# Changing a nanobody against a NIPSNAP family protein

The target is a NIPSNAP family protein from the Terrabacteria group: MLYELRVYEILPGRMPAMLARLERASEVFRQHGFDIAGVWTEVVDGNPRLIYINVYESLEAQQRQWEAFAQDPAWAAIEADSEEDGPIVAGVTSTFMDPAYFSPLK

The starting nanobody, numbered sequentially along its chain: EVQLQASGGGLVQAGGSLRLSCAASRSISNAIFMGWYRQAPGKQRELVASITNRGSTIYPDSVKGRFAISRDNAENTVYLQMNSLKPEDTAVYYCNTQRDYGKIFWGQGTQVTVSS

A model of the two together, with the target as the first chain:
């Protein structure tokens, strides 16, 4: 399996909106086949960050799933509602990872 | 697909200034953000500044008050003004954006070296 570490830089004060957005979007993610291993928050150098790890069958699957998700009107509505009071996300990084042979997630 | 070209790095004395540029190959109007990251040898890449499509900016505490990000939509370019530079700002600086939710685009790095 292919693993993707996604790190989201969250605007000050907007973490509650980010968490609410993601909770609401969980069904849309499920409908598009996303397999999320976990979701965490942290603060780094004064900035809030949200971290999650996705699991895919391949890089091609990752690309197809995100393309389909991005075009889903249900997601568009959730995104628009959550940003009524302003933007939430100010940055994203992505790192693809292979599991170590002893990892409980393979 | 978006191609990003980062430039403007160089050697500067501590206390000096540099202005970095990140030019995009196509319109960035639908990009959620345009960001700058840096990586020093042996360290992980870290956020330096970002600007959203609505103009909101973020800076980590280590550069707040010294660095300023801005964008020029007509030129599809984002700038990083770096003032009061310190030796610890020495790194390769990269710009990034997310146009589609699933893919992150990175520019080539530009070296910034701050001598004491």
């Amino acid at each position: 399996m292919l693993y993707e570490l996604r790190v989201y830089e969250i605007l000050p004060g907007r973490m509650p909106a980010m968490l609410a957005r993601l909770e609401r979007a969980s069904e849309v993610f499920r409908q598009h086949g996303f397999d999320i291993a976990g979701v965490w928050t942290e603060v780094v150098d004064g900035n809030p960050r949200l971290i999650y790890i996705n699991v895919y069958e391949s890089l091609e699957a990752q690309q197809r799933q995100w393309e389909a998700f991005a075009q889903d009107p249900a997601w568009a509505a959730i995104e628009a509602d959550s940003e009524e009071d302003g933007p939430i996300v100010a940055g994203v990084t992505s790192t693809f990872m292979d599991p170590a042979y002893f990892s409980p997630l393979k | 697909e978006v191609q990003l070209q980062a430039s403007g790095g160089g050697l500067v004395q501590a206390g000096g200034s540099l202005r970095l540029s990140c030019a995009a190959s196509r319109s960035i109007s639908n990009a959620i953000f345009m960001g700058w990251y840096r990586q020093a040898p042996g360290k992980q890449r870290e956020l330096v500044a970002s600007i959203t499509n609505r103009g909101s900016t973020i800076y980590p505490d280590s550069v707040k008050g010294r660095f300023a990000i801005s964008r020029d939509n007509a030129e599809n370019t984002v700038y990083l003004q770096m003032n009061s530079l310190k030796p610890e700002d020495t790194a390769v600086y990269y710009c990034n954006t997310q146009r589609d939710y699933g893919k992150i685009f990175w520019g080539q790095g530009t070296q910034v070296t701050v001598s004491s």

All structures and binding outcomes here are computed predictions, not measurements.

## Variant 1

Problem: The template, meaning the best design so far, is the starting nanobody. Is it predicted to bind less well with arginine in place of Ser50, asparagine in place of Thr52 and arginine in place of Ile104?

Solution: Yes, far less well. In the template, Ser50 and Thr52 of CDR2 rest against target Ala90, with Ser50 hydrogen-bonding to its backbone, while Ile104 of CDR3 meets target Val92. The variant cannot be placed reliably, but long, charged arginines may suit this nonpolar strand poorly.

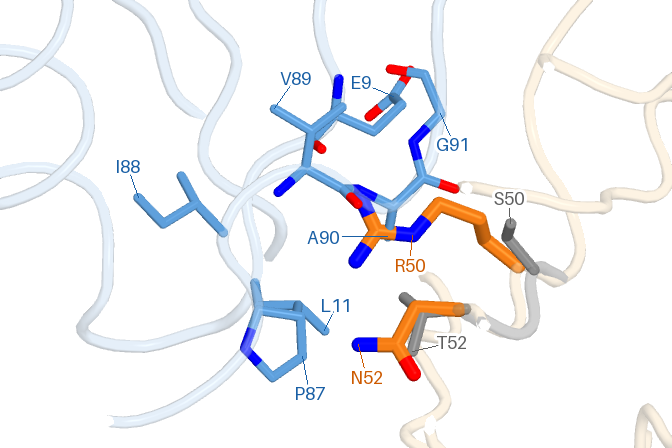
Asparagine in place of Thr52 and arginine in place of Ser50, overlaid on the template's pose near target Pro87 and Ala90, with old side chains gray, new ones orange and target residues blue. Here and below, any dashes link polar atoms that lie close in one sampled model; only those that persist from model to model count as bonds in the text.

## Variant 2

Problem: I need predicted binding at least as good as the template's. Does a variant with leucine in place of Ile32 and tyrosine in place of Gly102 clear that bar?

Solution: Yes, it surpasses it and becomes the template. Gly102 in CDR3 offers only a backbone hydrogen bond to target Gln62. Tyrosine instead lies against the target's helical Trp66 and Glu67, hydrogen-bonding to the latter. That added surface probably matters more than the CDR1 change, which merely gives up a glancing touch on target Val89, though neither is tested alone.

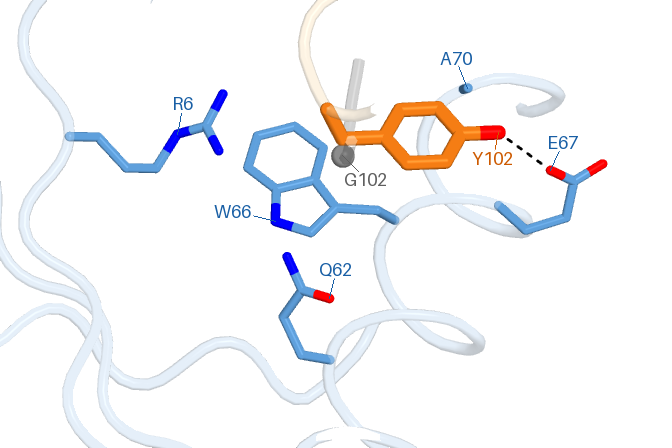
Tyrosine in place of Gly102, near target Gln62, Trp66 and Glu67.

## Variant 3

Problem: True or false: relative to the template, tryptophan in place of Arg54 and leucine in place of Gln98 are predicted to favor binding.

Solution: False; they strongly disfavor it. Arg54 in CDR2 leans on target Pro87 and forms a salt bridge with target Glu83, while Gln98 in CDR3 touches target Val92. No dependable complex emerges for the variant, so the cause remains open.

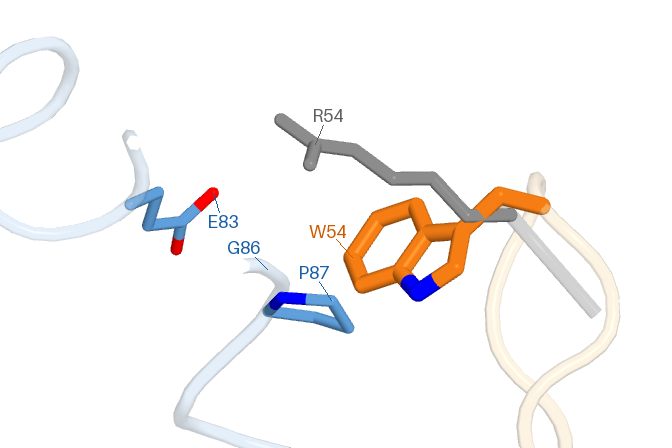
Tryptophan in place of Arg54, overlaid on the template's pose near target Glu83 and Pro87.

## Variant 4

Problem: Is a variant with tyrosine in place of Phe33, phenylalanine in place of Tyr101 and serine in place of Tyr102 expected to bind less well than the template?

Solution: Yes, much less well. Position 33 in CDR1 trades contact with target Val89 for a hydrogen bond to the target's Val92 backbone. Position 101 in CDR3 loses hydrogen bonds to target Arg6 and Glu79, and Ser102 no longer reaches target Glu67. The losses plausibly outweigh the gain.

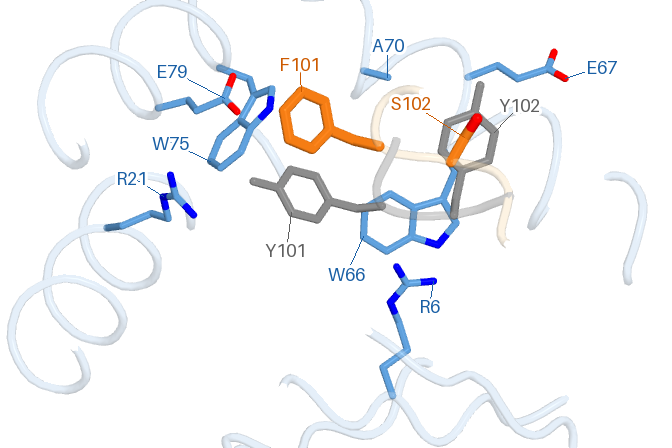
Phenylalanine in place of Tyr101 and serine in place of Tyr102, near target Trp66, Glu67, Trp75 and Glu79.

## Variant 5

Problem: I need to match the template's predicted binding. Do glutamine in place of Ser56, tryptophan in place of Tyr101 and aspartate in place of Tyr102 manage that?

Solution: No, they fall short. Gln56 in CDR2 adds contact with target Pro87, and Trp101 still hydrogen-bonds to target Glu79, though not to target Arg6. Asp102 loses its hold on target Glu67, perhaps because the two negative charges repel.

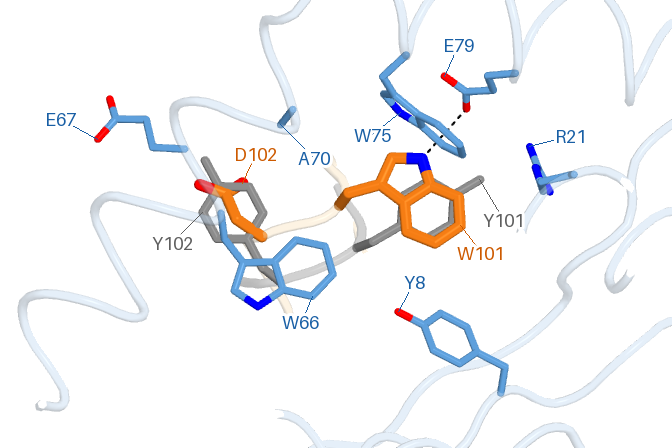
Tryptophan in place of Tyr101 and aspartate in place of Tyr102, near target Trp66, Glu67, Trp75 and Glu79.

## Variant 6

Problem: True or false: asparagine in place of Ser50, tryptophan in place of Thr52 and valine in place of Thr57 improve the template's modelled binding.

Solution: False; they weaken it greatly, leaving no trustworthy pose. Thr57 only grazes target Leu11, whereas Ser50 and Thr52 sit against target Ala90. Larger side chains may not fit where CDR2 approaches that strand.

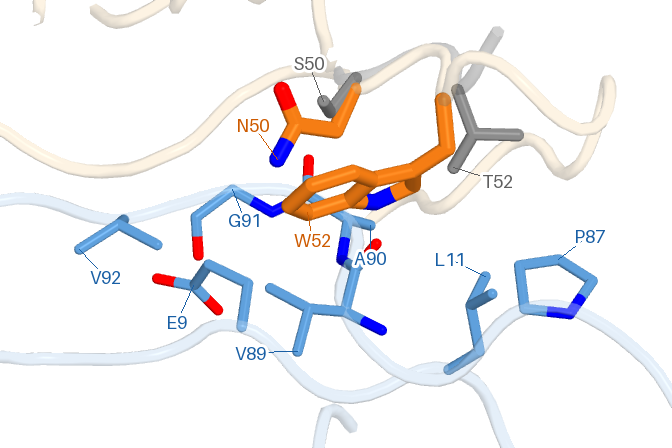
Tryptophan in place of Thr52 and asparagine in place of Ser50, overlaid on the template's pose near target Ala90.

## Variant 7

Problem: With methionine in place of Arg54, threonine in place of Tyr59 and leucine in place of Gln98, is predicted binding weaker than the template's?

Solution: Yes, far weaker, and the variant's placement is uncertain. Methionine cannot keep the salt bridge to target Glu83, while Tyr59 in CDR2 uses only its backbone to bond to target Asn47. Leucine at 98 recurs from variant 3, casting suspicion on it without isolating it.

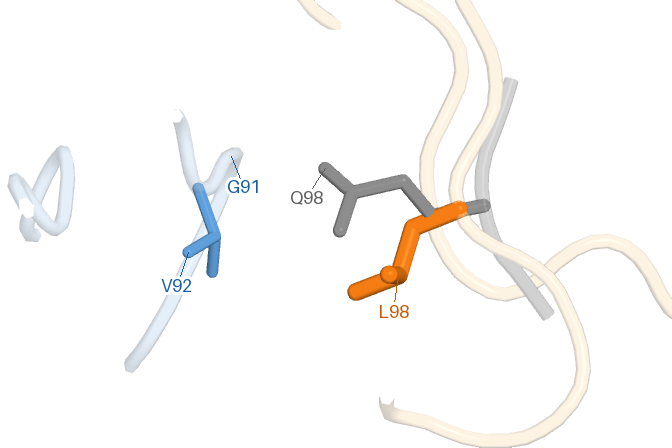
Leucine in place of Gln98, overlaid on the template's pose near target Gly91 and Val92.

## Variant 8

Problem: The template's predicted binding is the bar. Does a variant with alanine in place of Ser29, lysine in place of Arg54 and arginine in place of Tyr101 clear it?

Solution: Yes, it does better, and all three changes carry forward. Arg101 exchanges tyrosine's contacts with target Arg6 and Trp75 for target Ala76, and turns the hydrogen bond with target Glu79 into a salt bridge. This pairing may drive the gain, even as Lys54 loses the bridge to target Glu83 and Tyr102 its hydrogen bond to target Glu67. Position 29 makes no lasting contact either way.

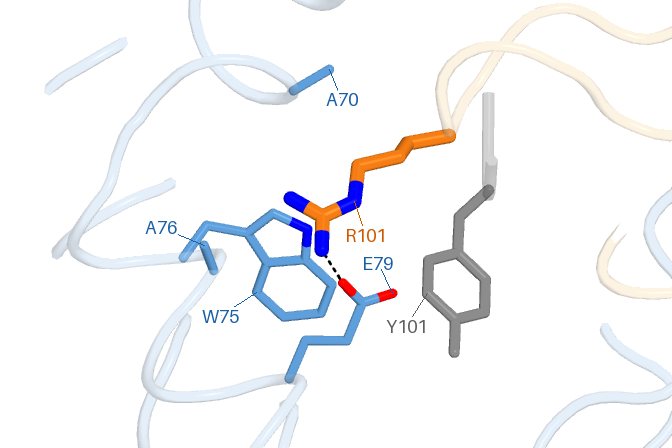
Arginine in place of Tyr101, near target Trp75, Ala76 and Glu79, with the earlier binder overlaid on the new pose.

## Variant 9

Problem: True or false: relative to the template, tyrosine in place of Ser56, methionine in place of Arg101 and tryptophan in place of Tyr102 are expected to favor binding.

Solution: False; they disfavor it. Tyr56 adds target Pro87, Met101 nestles among target Trp66, Phe69, Ala70 and Trp75, and Trp102 still covers target Trp66 and Glu67. However, the salt bridge to target Glu79 disappears, as does packing by binder Phe33 on target Val89. The added nonpolar contact apparently does not compensate.

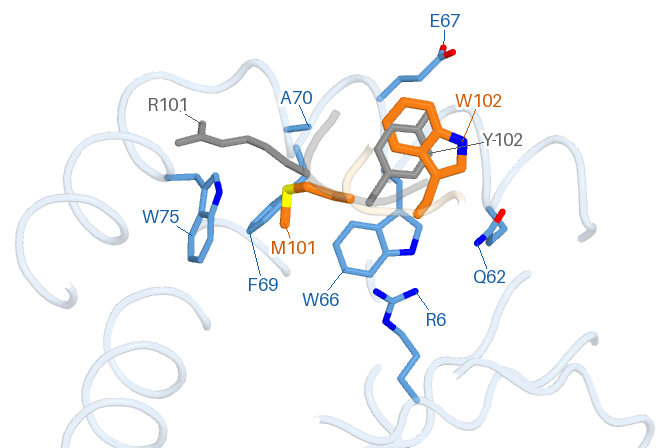
Methionine in place of Arg101 and tryptophan in place of Tyr102, near target Trp66, Glu67, Phe69 and Trp75.

## Variant 10

Problem: Is a variant with phenylalanine in place of Ile58 and tryptophan in place of Tyr59 predicted to bind less well than the template?

Solution: Yes, by a wide margin. Phe58 in CDR2 keeps target Leu11 and Ala90 and adds target Pro12, but Trp59 loses the backbone bond to target Asn47. Binder Thr52, Ser56 and Asp61 also shed contacts, suggesting that the larger rings displace their neighbors.

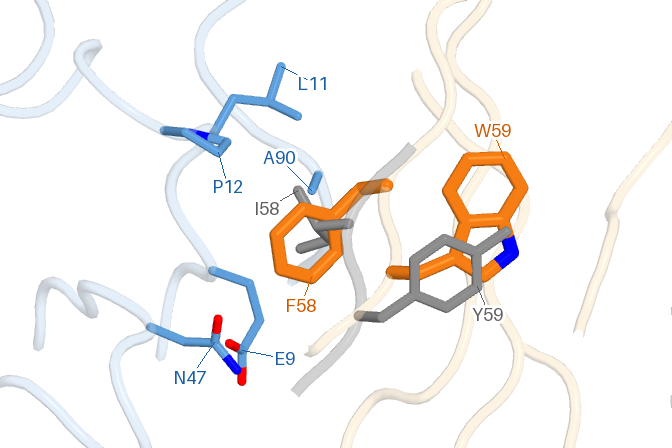
Phenylalanine in place of Ile58 and tryptophan in place of Tyr59, near target Leu11, Pro12, Asn47 and Ala90.

## Variant 11

Problem: I need computed binding no weaker than the template's. Do aspartate in place of Ser50, phenylalanine in place of Ile58 and tryptophan in place of Tyr59 deliver it?

Solution: No, they fall far short. Only Asp50 distinguishes this from variant 10, and now no reliable pose remains. A charged carboxylate cannot donate serine's hydrogen bond to the target's Ala90 backbone, and may be costly to bury.

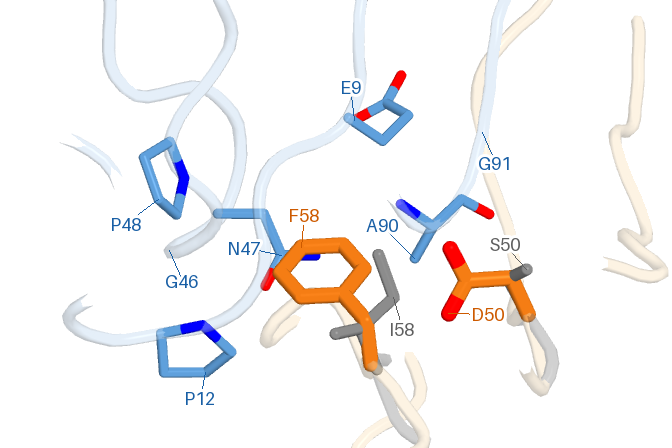
Phenylalanine in place of Ile58 and aspartate in place of Ser50, overlaid on the template's pose near target Glu9, Asn47 and Ala90.

## Variant 12

Problem: True or false: isoleucine in place of Lys54, phenylalanine in place of Asp100 and valine in place of Ile104 strengthen the template's predicted binding.

Solution: False; it drops sharply. In the template, Lys54 touches target Pro87, Asp100 in CDR3 brushes target Ala70, and Ile104 covers target Val92 and Thr93. The variant has no credible placement, so contacts cannot identify the cause.

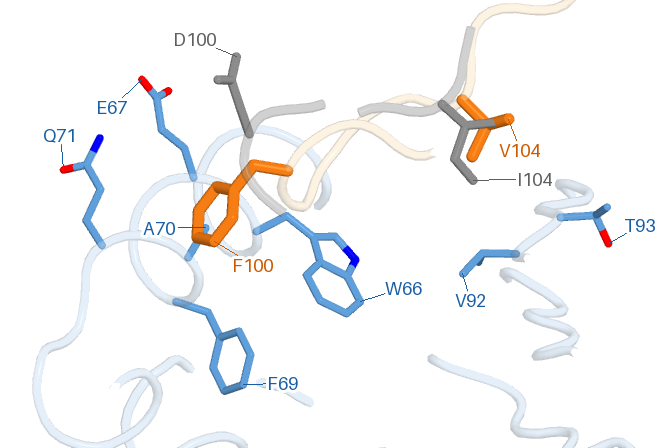
Phenylalanine in place of Asp100 and valine in place of Ile104, overlaid on the template's pose near target Ala70, Val92 and Thr93.

## Variant 13

Problem: With leucine in place of Thr52, arginine in place of Ser56 and threonine in place of Tyr102, is modelled binding weaker than the template's?

Solution: Yes, much weaker, and the nanobody sits differently. Position 52 leaves target Ala90 for target Leu59 and Phe96, and position 56 leaves target Leu11 for a salt bridge with target Asp98. Thr102 retains target Trp66 but loses target Glu67 and Ala70. The bulkier CDR2 may no longer fit its original site.

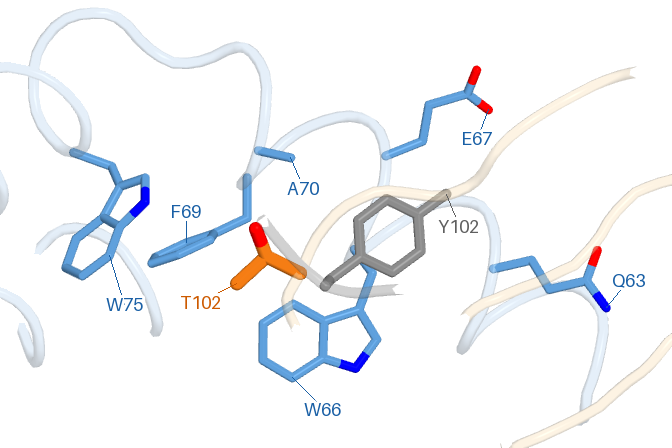
Threonine in place of Tyr102, near target Trp66, Glu67, Phe69 and Ala70.

## Variant 14

Problem: I need at least the template's predicted affinity. Does a variant with serine in place of Ile58, methionine in place of Asn96 and lysine in place of Arg101 reach it?

Solution: No, it misses by far and finds no convincing pose. Serine offers little to cover target Leu11 and Ala90, and methionine cannot reproduce the hydrogen bond from Asn96 in CDR3 to the target's Val92 backbone. Lysine preserves the charge that pairs with target Glu79, but cannot be judged separately.

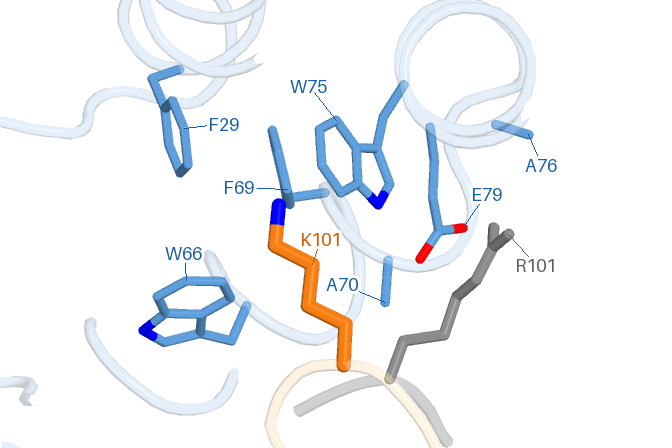
Lysine in place of Arg101, overlaid on the template's pose near target Trp75, Ala76 and Glu79.

## Variant 15

Problem: True or false: relative to the template, serine in place of Asn30, proline in place of Ser56 and valine in place of Tyr59 are predicted to favor binding.

Solution: True, and this becomes the template. Pro56 keeps target Leu11 and adds target Pro87, while binder Ile58 gains target Glu9 and Asn47. Val59 loses the backbone bond to target Asn47, and position 30 still has no stable contact. Proline may stiffen CDR2 helpfully, although the three changes share the credit.

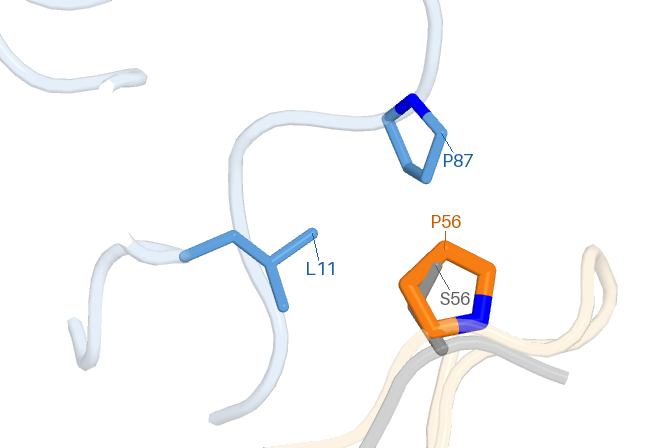
Proline in place of Ser56, near target Leu11 and Pro87.

## Variant 16

Problem: Is a variant with tyrosine in place of Phe33, tyrosine in place of Asp100 and isoleucine in place of Tyr102 expected to bind less well than the template?

Solution: Yes, far less well. Tyr33 again trades target Val89 for a bond to the target's Val92 backbone, and position 100 still only skims target Ala70. Ile102 loses target Trp66 and Glu67, and binder Arg101 releases target Ala70, suggesting a loosened hold on the helix.

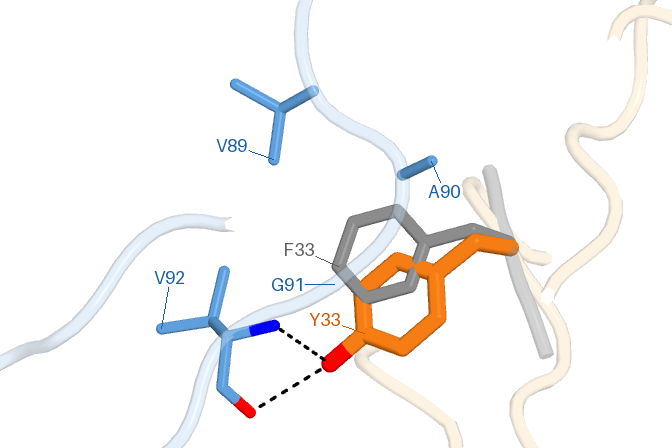
Tyrosine in place of Phe33, near target Val89, Ala90, Gly91 and Val92.

## Variant 17

Problem: I need predicted binding that at least equals the template's. Do threonine in place of Ile58 and asparagine in place of Arg101 provide it?

Solution: No, they fall far below it, and the pose shifts. Ile58 spans target Glu9, Ile10, Leu11, Asn47 and Ala90, while Arg101 holds target Ala70 and Glu79. Neither replacement keeps a consistent contact, plausibly because threonine is less hydrophobic and asparagine is short and uncharged.

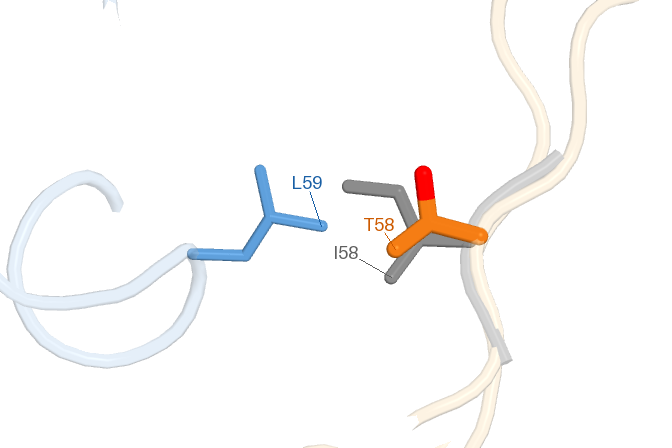
Threonine in place of Ile58, with target Leu59 drawn and the earlier binder overlaid on the new pose.

## What the predictions favor

The best design overall is variant 15, which also carries the changes from variants 2 and 8 and is predicted to bind far better than the starting nanobody: EVQLQASGGGLVQAGGSLRLSCAASRSIASALFMGWYRQAPGKQRELVASITNKGPTIVPDSVKGRFAISRDNAENTVYLQMNSLKPEDTAVYYCNTQRDRYKIFWGQGTQVTVSS

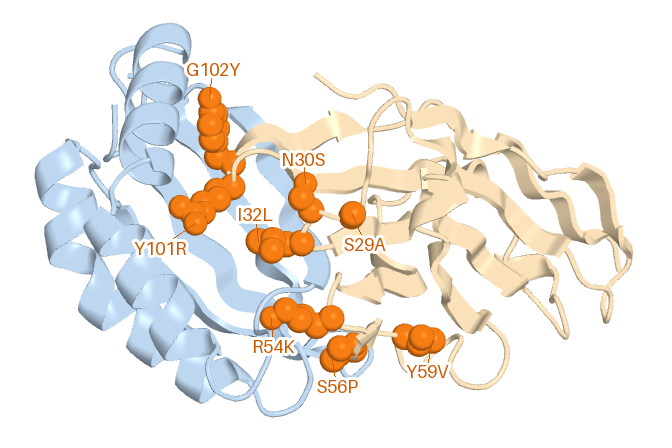
The whole final complex, with the target pale blue, the binder pale orange and side chains that differ from the start as orange spheres.

Because changes come in groups, preferences at single positions are inferences. Along the target's stretch from Val89 to Ser94, the predictions favor nonpolar cover from binder Phe33 and Ile104, with compact, neutral Ser50 and Asn96 bonding to the target backbone. Around target Leu11, Pro87 and Ala90, they favor the modest bulk of binder Thr52, Pro56 and Ile58. The binder's unchanged framework also contributes: Tyr37 and Trp106 meet target Thr93, and Pro60 through Ser62 hold target Asp45.

On the target's helices, the predictions favor a long, positive arginine at binder position 101 to pair with target Glu79, and a tyrosine ring at 102 to cover target Trp66, Glu67 and Ala70.

The predictions argue against bulk or charge at binder positions 50 and 52, aromatic or small polar residues at 58, and giving up the ring at 102. Tyrosine at 33 and leucine at 98 appear only in variants predicted to be far weaker, so both are best treated with caution.